Interviewer: The target is the bacterial sulfurtransferase TusA: MSYSVKKVLDLRGVECPMNIIIAKKELEKLSRGDVVKIIVDFPAAKEDVPRSLQRDGHKILSITDLRDFTEIFVQV

The starting nanobody, numbered sequentially, is: QVQLVESGGGLVQAEGSLRLSCLVSGDTIEGNTIGWYRQAPGKQREFVARIVNDILIMYADSVRGRFTISKDNSKKTLYLQMGSLQPEDTAVYYCRLVSNEEYWGQGTQVTVSS

Structure prediction before any mutation:
Amino acid sequence: MSYSVKKVLDLRGVECPMNIIIAKKELEKLSRGDVVKIIVDFPAAKEDVPRSLQRDGHKILSITDLRDFTEIFVQV
Amino acid sequence: QVQLVESGGGLVQAEGSLRLSCLVSGDTIEGNTIGWYRQAPGKQREFVARIVNDILIMYADSVRGRFTISKDNSKKTLYLQMGSLQPEDTAVYYCRLVSNEEYWGQGTQVTVSS
Repeated sequence: MSYSVKKVLDLRGVECPMNIIIAKKELEKLSRGDVVKIIVDFPAAKEDVPRSLQRDGHKILSITDLRDFTEIFVQV
Repeated sequence: QVQLVESGGGLVQAEGSLRLSCLVSGDTIEGNTIGWYRQAPGKQREFVARIVNDILIMYADSVRGRFTISKDNSKKTLYLQMGSLQPEDTAVYYCRLVSNEEYWGQGTQVTVSS
């Protein structure tokens, strides 16, 4: 299971709400169907970022918790 | 093909200054995350500073107030102005670009003598 990733957003160390603001702004620049990999490390971000993007109409493809960070794949 | 080339390293006395540059070819730095990391002998590579997608500038606590990160999107060049240098800043400094994937430069040596 691999996605053709258009862009990687490494948001480790970025707290709310700035992580959400950056993610939304970057997804606005992309085309419908583009896949973005978002990396977060704060516990709240793994819930808040995908929830906020889903509310904007983006599709959350997967959320994978790793030891020190979480990878979120989203389709615009 | 994406390439990152660091320059500007060297030997400097404590309290001195250096300016590092990182030239990016084969990709854009505008709209991407680009930054500096460093690795001292016998230590793990550590974050120094980065510009997140033209929006946010972040610094490690150990360099805040002494180092300044900046970039020129048209020249595809990232800079690190290092002031008040201390022997603990001795390391190989690496440029990192995150676009469709992660890219690293080869590094430039900074040596701060007392």

Designer: All structures and effects on binding here are a model's plausible predictions, not measurements.

Interviewer: What does the first candidate, R96H/E101R, do?

Designer: It is computed to be favorable and becomes the working design. In CDR3, Arg96 forms a salt bridge with the target's Asp10 but sits near its Arg12. His96 only grazes Asp10, against which the binder's Arg50 and Val98 now settle. Position 101 skims the target's Val8 either way. Reduced repulsion may help, though neither mutation is tested alone.

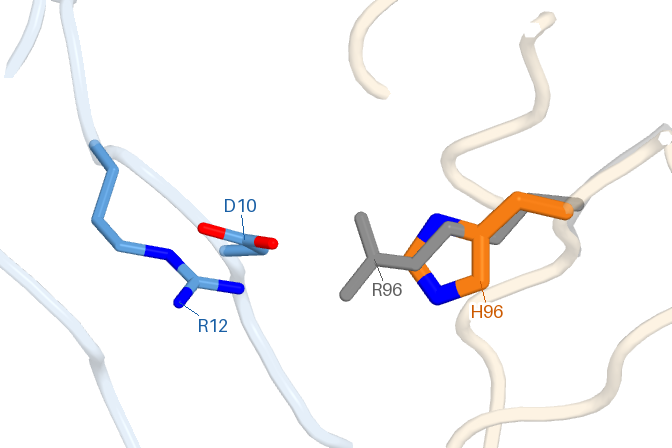
R96H near Asp10 and Arg12, with the old side chain gray, the new one orange and target residues blue. Dashes in these pictures mark polar contacts in a single prediction; the discussion ignores those that don't recur across predictions.

Interviewer: And R50Q/S99N?

Designer: That pair is computed to be strongly unfavorable, with no reliable pose. Arg50 in CDR2 bridges to the target's Asp10 and hydrogen-bonds to the backbone of Asp10 and Arg12, while Ser99 pairs backbones with the target's Val8. Neutral glutamine cannot form that salt bridge, a plausible cause.

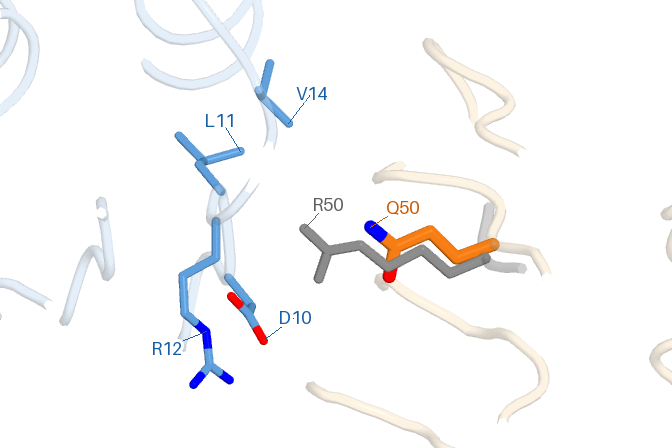
R50Q with the target's Asp10, Leu11, Arg12 and Val14.

Interviewer: What about I55M?

Designer: This one is computed to be favorable and joins the working design. Both side chains rest against Ile22 and Lys25 of the target. Flexible methionine may fit that helical surface better, but the unchanged contacts don't explain the gain.

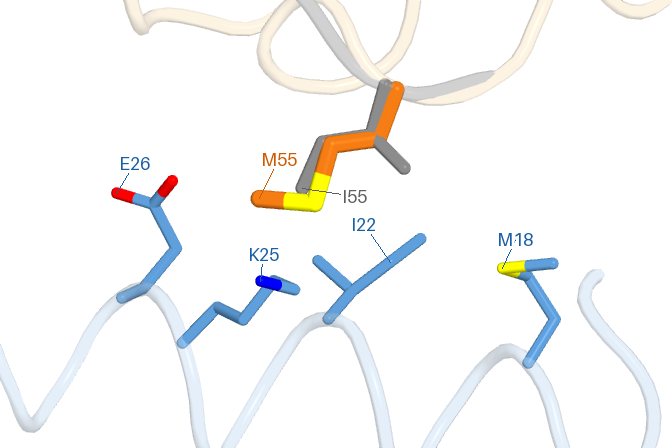
I55M beside the target's Ile22 and Lys25.

Interviewer: How does V98Y/S99H fare?

Designer: It is computed to be very unfavorable, and no dependable complex emerges. Val98 nestles against the target's Val8 and Asp10, beside Ser99's backbone bond. Two rings may be too bulky there.

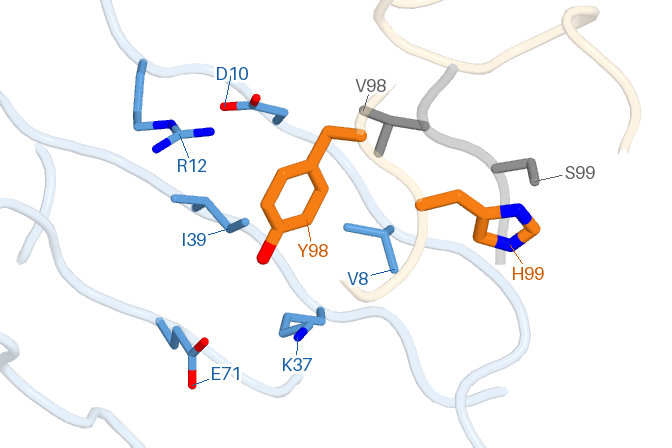
V98Y/S99H near the target's Val8, Asp10 and Arg12.

Interviewer: What happens with T33R, in CDR1?

Designer: The mutation is computed to be unfavorable. Thr33 hardly reaches the target's Asp10. Arg33 takes over the salt bridge and both backbone hydrogen bonds from Arg50, and also lies near the target's positive Arg12. The two binder arginines apparently compete for one site.

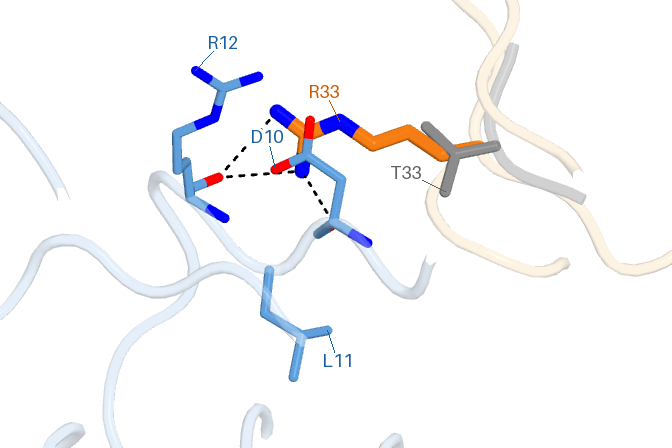
T33R with the target's Asp10, Leu11 and Arg12.

Interviewer: And V52M/M55L?

Designer: Together they are computed to be strongly unfavorable. Leu55 keeps methionine's contacts. Where Val52 lightly touches the target, Met52 presses on its Leu11 and Val14. Meanwhile, the binder's Arg50 loses its bond to the Asp10 backbone, and its Met58 leaves Val14. The longer side chain may crowd its neighbors.

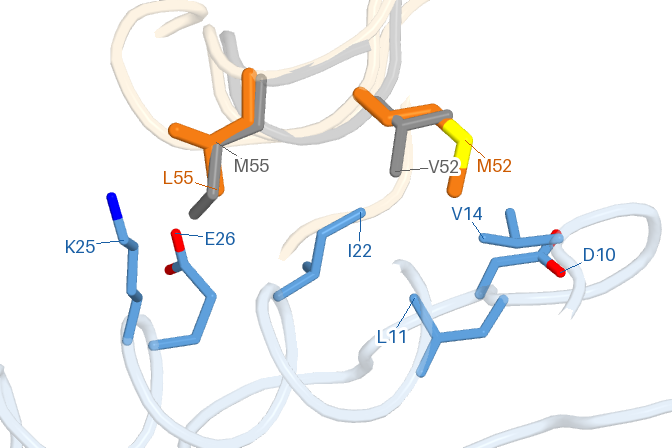
V52M/M55L near the target's Leu11, Val14, Ile22 and Lys25.

Interviewer: What comes of V52T/S99D?

Designer: The result is computed to be unfavorable. Thr52 rests on the target's Ile22. Asp99 keeps the backbone pairing and adds a salt bridge to the target's Lys7, which also gains a hydrogen bond from the binder's Asn32. However, Arg50 loses its salt bridge and backbone bond to Asp10, and Met58 loses Val14. The new contacts seem not to repay those losses.

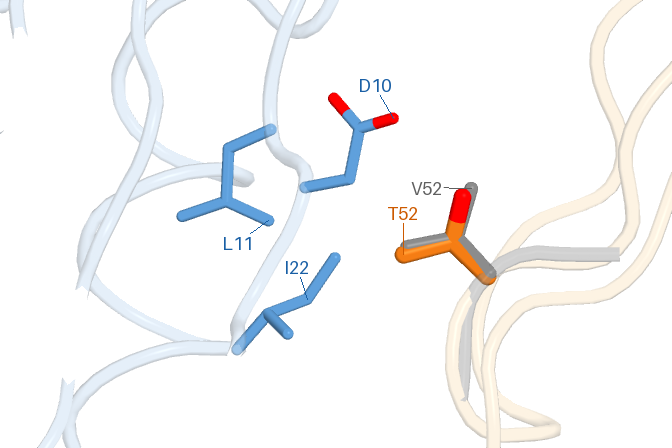
V52T with the target's Asp10, Leu11 and Ile22.

Interviewer: How about R50N/N53R?

Designer: This candidate is computed to be highly unfavorable, and its placement is uncertain. It replaces both Arg50 and Asn53, which hydrogen-bonds to the target's Glu26. Asparagine at 50 lacks arginine's reach and charge, but either mutation could be responsible.

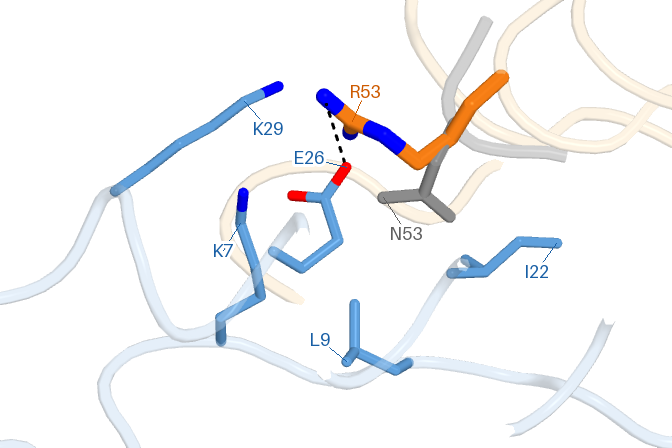
N53R near the target's Lys7, Ile22 and Glu26.

Interviewer: And R50Y/S99N?

Designer: The pair is computed to be very unfavorable, again without a trustworthy pose. Tyrosine is large and can hydrogen-bond, but offers Asp10 no positive charge. With Ser99 changing too, that explanation remains an inference.

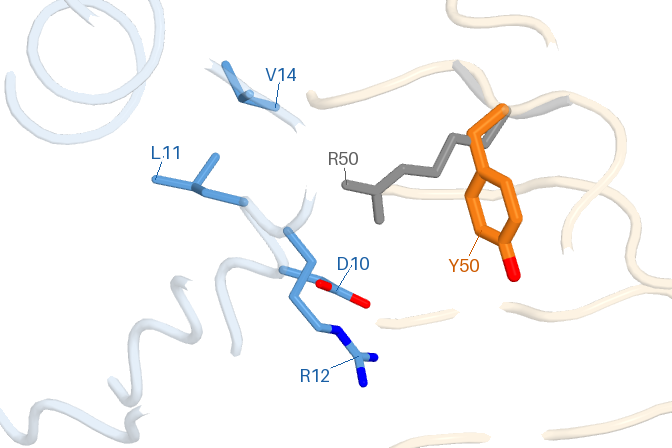
R50Y laid onto the earlier design's pose, near the target's Asp10 and Arg12.

Interviewer: What does M55V/N100Q do?

Designer: Its effect is computed to be strongly unfavorable. The shorter Val55 keeps the target's Ile22 but loses Lys25. Gln100, like Asn100, only brushes the target's residues around Val8, though it no longer reaches Lys7. These small changes don't account for so large a drop.

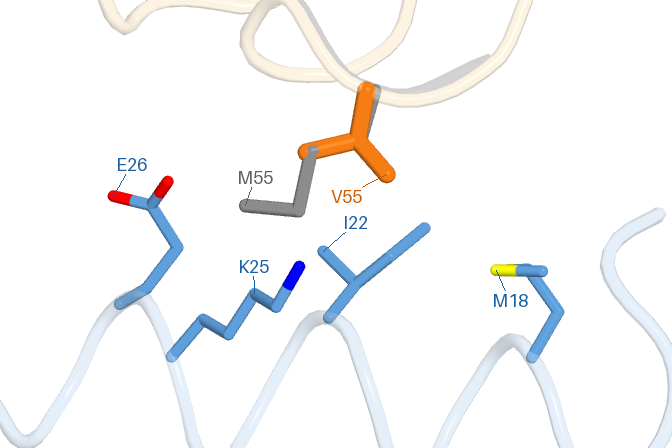
M55V beside the target's Ile22 and Lys25.

Interviewer: What about G31A/T33A?

Designer: They are computed to be markedly unfavorable. Gly31's backbone hydrogen-bonds to the target's Lys7, whereas neither alanine makes a lasting contact. The binder's Glu30 engages Lys7 instead, but approaches the target's negative Glu26, and Met55 and Met58 each lose a contact. Perhaps CDR1 needs glycine's backbone freedom.

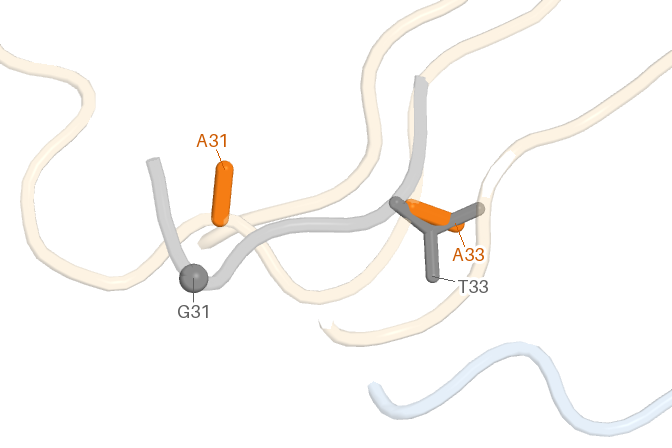
G31A/T33A with the old binder laid onto the new pose and no target residue close enough to draw.

Interviewer: And N53R alone?

Designer: By itself it is computed to be strongly unfavorable. Arg53 trades asparagine's hydrogen bond for a salt bridge with the target's Glu26, and lies against Leu9 and Lys7. That puts two positive charges together, and Gly31's bond to Lys7 disappears. Disturbing Lys7 probably costs more than the bridge earns.

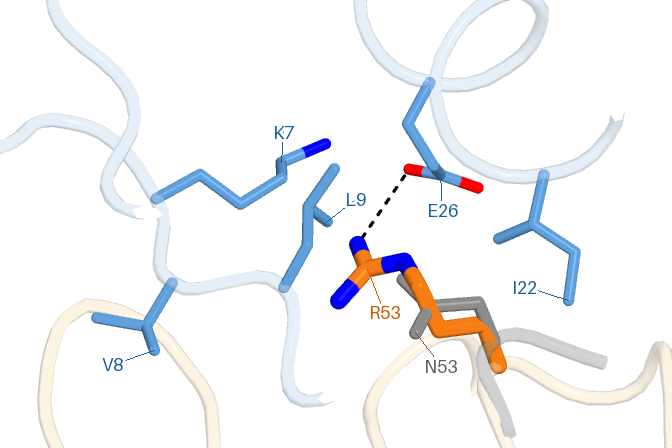
N53R among the target's Lys7, Leu9 and Glu26.

Interviewer: How does N100P turn out?

Designer: Proline is computed to be very unfavorable. It touches the target only lightly, as Asn100 does, yet Ser99's backbone bond to Val8 and Asn53's bond to Glu26 both vanish. Its ring restricts the backbone and likely pulls CDR3 out of its pairing with the target strand.

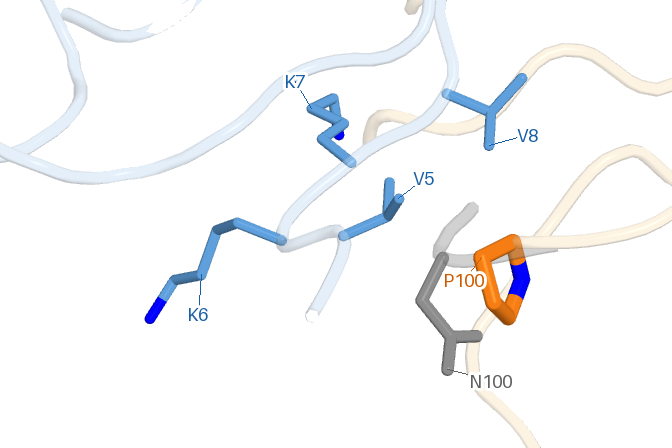
N100P beside the target's Val5, Lys6, Lys7 and Val8.

Interviewer: And N53K/N100F?

Designer: This combination is computed to be highly unfavorable. Phe100 makes only glancing contact. Lys53 bridges to the target's Glu26 and touches Ile22, but sits near Lys7, which again loses its bond to Gly31. The resemblance to Arg53 suggests that positive charge suits this spot poorly.

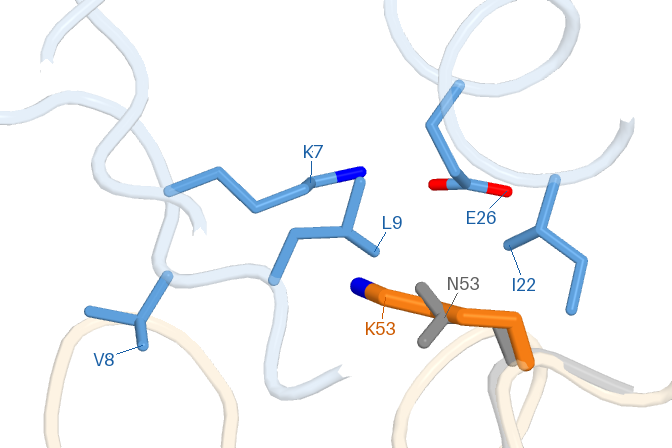
N53K near the target's Lys7, Ile22 and Glu26.

Interviewer: What of R50Q/S99F?

Designer: It is computed to be strongly unfavorable. Phe99 preserves the backbone bond to the target's Val8, and Asn53 gains contact with Ile22. Gln50, though, merely grazes the target's Arg12, leaving none of Arg50's bonds. That points toward position 50, without clearing phenylalanine.

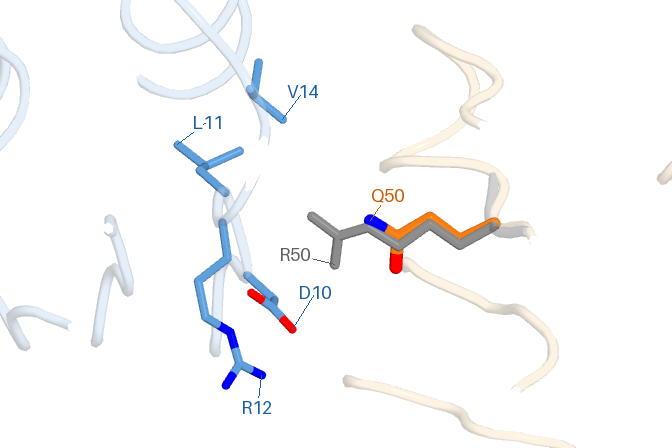
R50Q near the target's Asp10 and Arg12.

Interviewer: How does L56Y compare?

Designer: Tyrosine is computed to be unfavorable. It keeps leucine's contact with the target's Val14 and adds Met18, while the binder's Val52 gains Ile22. But the binder's Met58 loses Val14, so the ring may displace a useful neighbor.

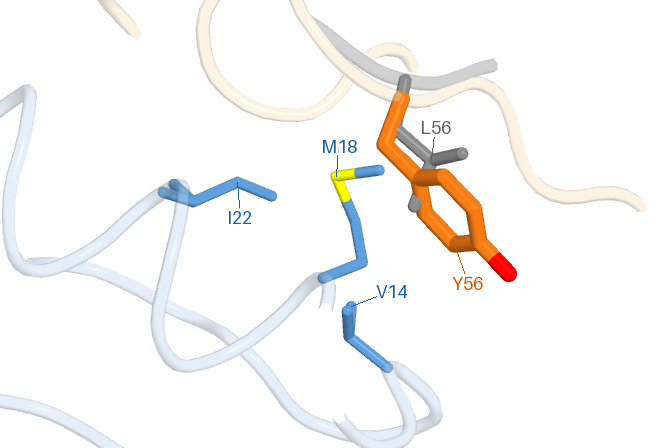
L56Y with the target's Val14, Met18 and Ile22.

Interviewer: And N53L/M55I?

Designer: The pair is computed to be favorable and becomes the working design. Leu53 gives up the hydrogen bond to the target's Glu26 and lies against Leu9 and Glu26. Ile55 holds Ile22 but not Lys25. Since Ile55 restores the original residue, this is the first candidate plus N53L, so leucine earns the gain over that design. It presumably adds hydrophobic contact without bringing a charge near Lys7.

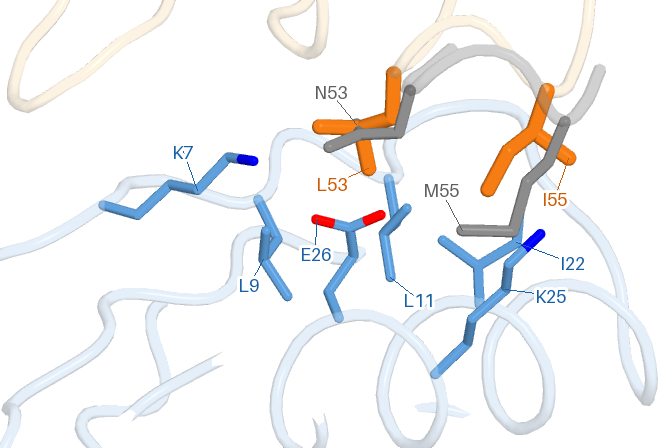
N53L/M55I near the target's Leu9, Ile22, Lys25 and Glu26.

Interviewer: What about V52D/E102R?

Designer: That is computed to be very unfavorable, with no credible pose. Val52 lies by the target's Asp10 and Leu11, where aspartate would probably be repelled. Glu102, although near Asp10, bridges to the target's Arg12, which arginine would repel. Either mutation could do the damage.

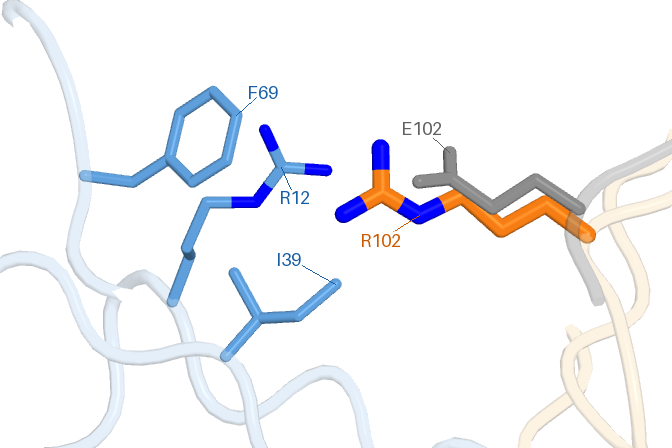
E102R with the target's Arg12, Ile39 and Phe69.

Interviewer: Which design is best overall?

Designer: The one carrying N53L/R96H/E101R, computed to be far more favorable than the start, with a confidently predicted interface: QVQLVESGGGLVQAEGSLRLSCLVSGDTIEGNTIGWYRQAPGKQREFVARIVLDILIMYADSVRGRFTISKDNSKKTLYLQMGSLQPEDTAVYYCHLVSNREYWGQGTQVTVSS

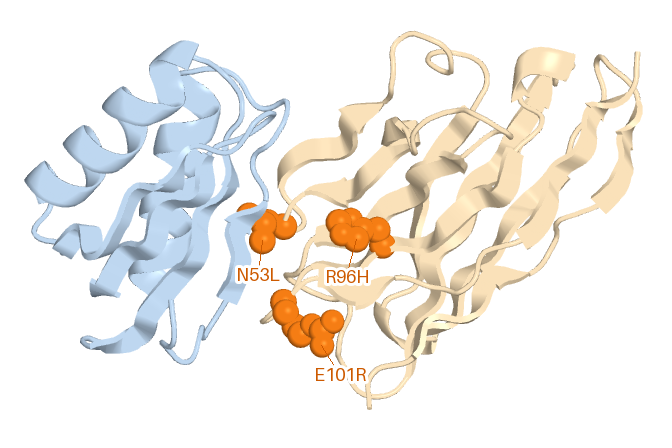
The final complex, target pale blue and binder pale orange, with side chains that differ from the start as orange spheres.

Interviewer: So what does this target want from a binder?

Designer: The predictions favor one arginine, at binder position 50, gripping the target's Asp10 and nearby backbone. They also favor backbone bonds from Gly31 to the target's Lys7 and from Ser99 to its Val8, with compact Val98 alongside and Glu102 facing the target's Arg12.

In CDR2, they favor moderate-sized hydrophobic residues: Leu53 against the target's Leu9 and Glu26, isoleucine or methionine at 55 against Ile22, and Leu56 and Met58 around Val14, with a small valine kept at 52.

They disfavor a competing arginine at 33, positive charge at 53, tyrosine at 56 and proline at 100. A new salt bridge is not expected to help when it displaces bonds already holding the interface together.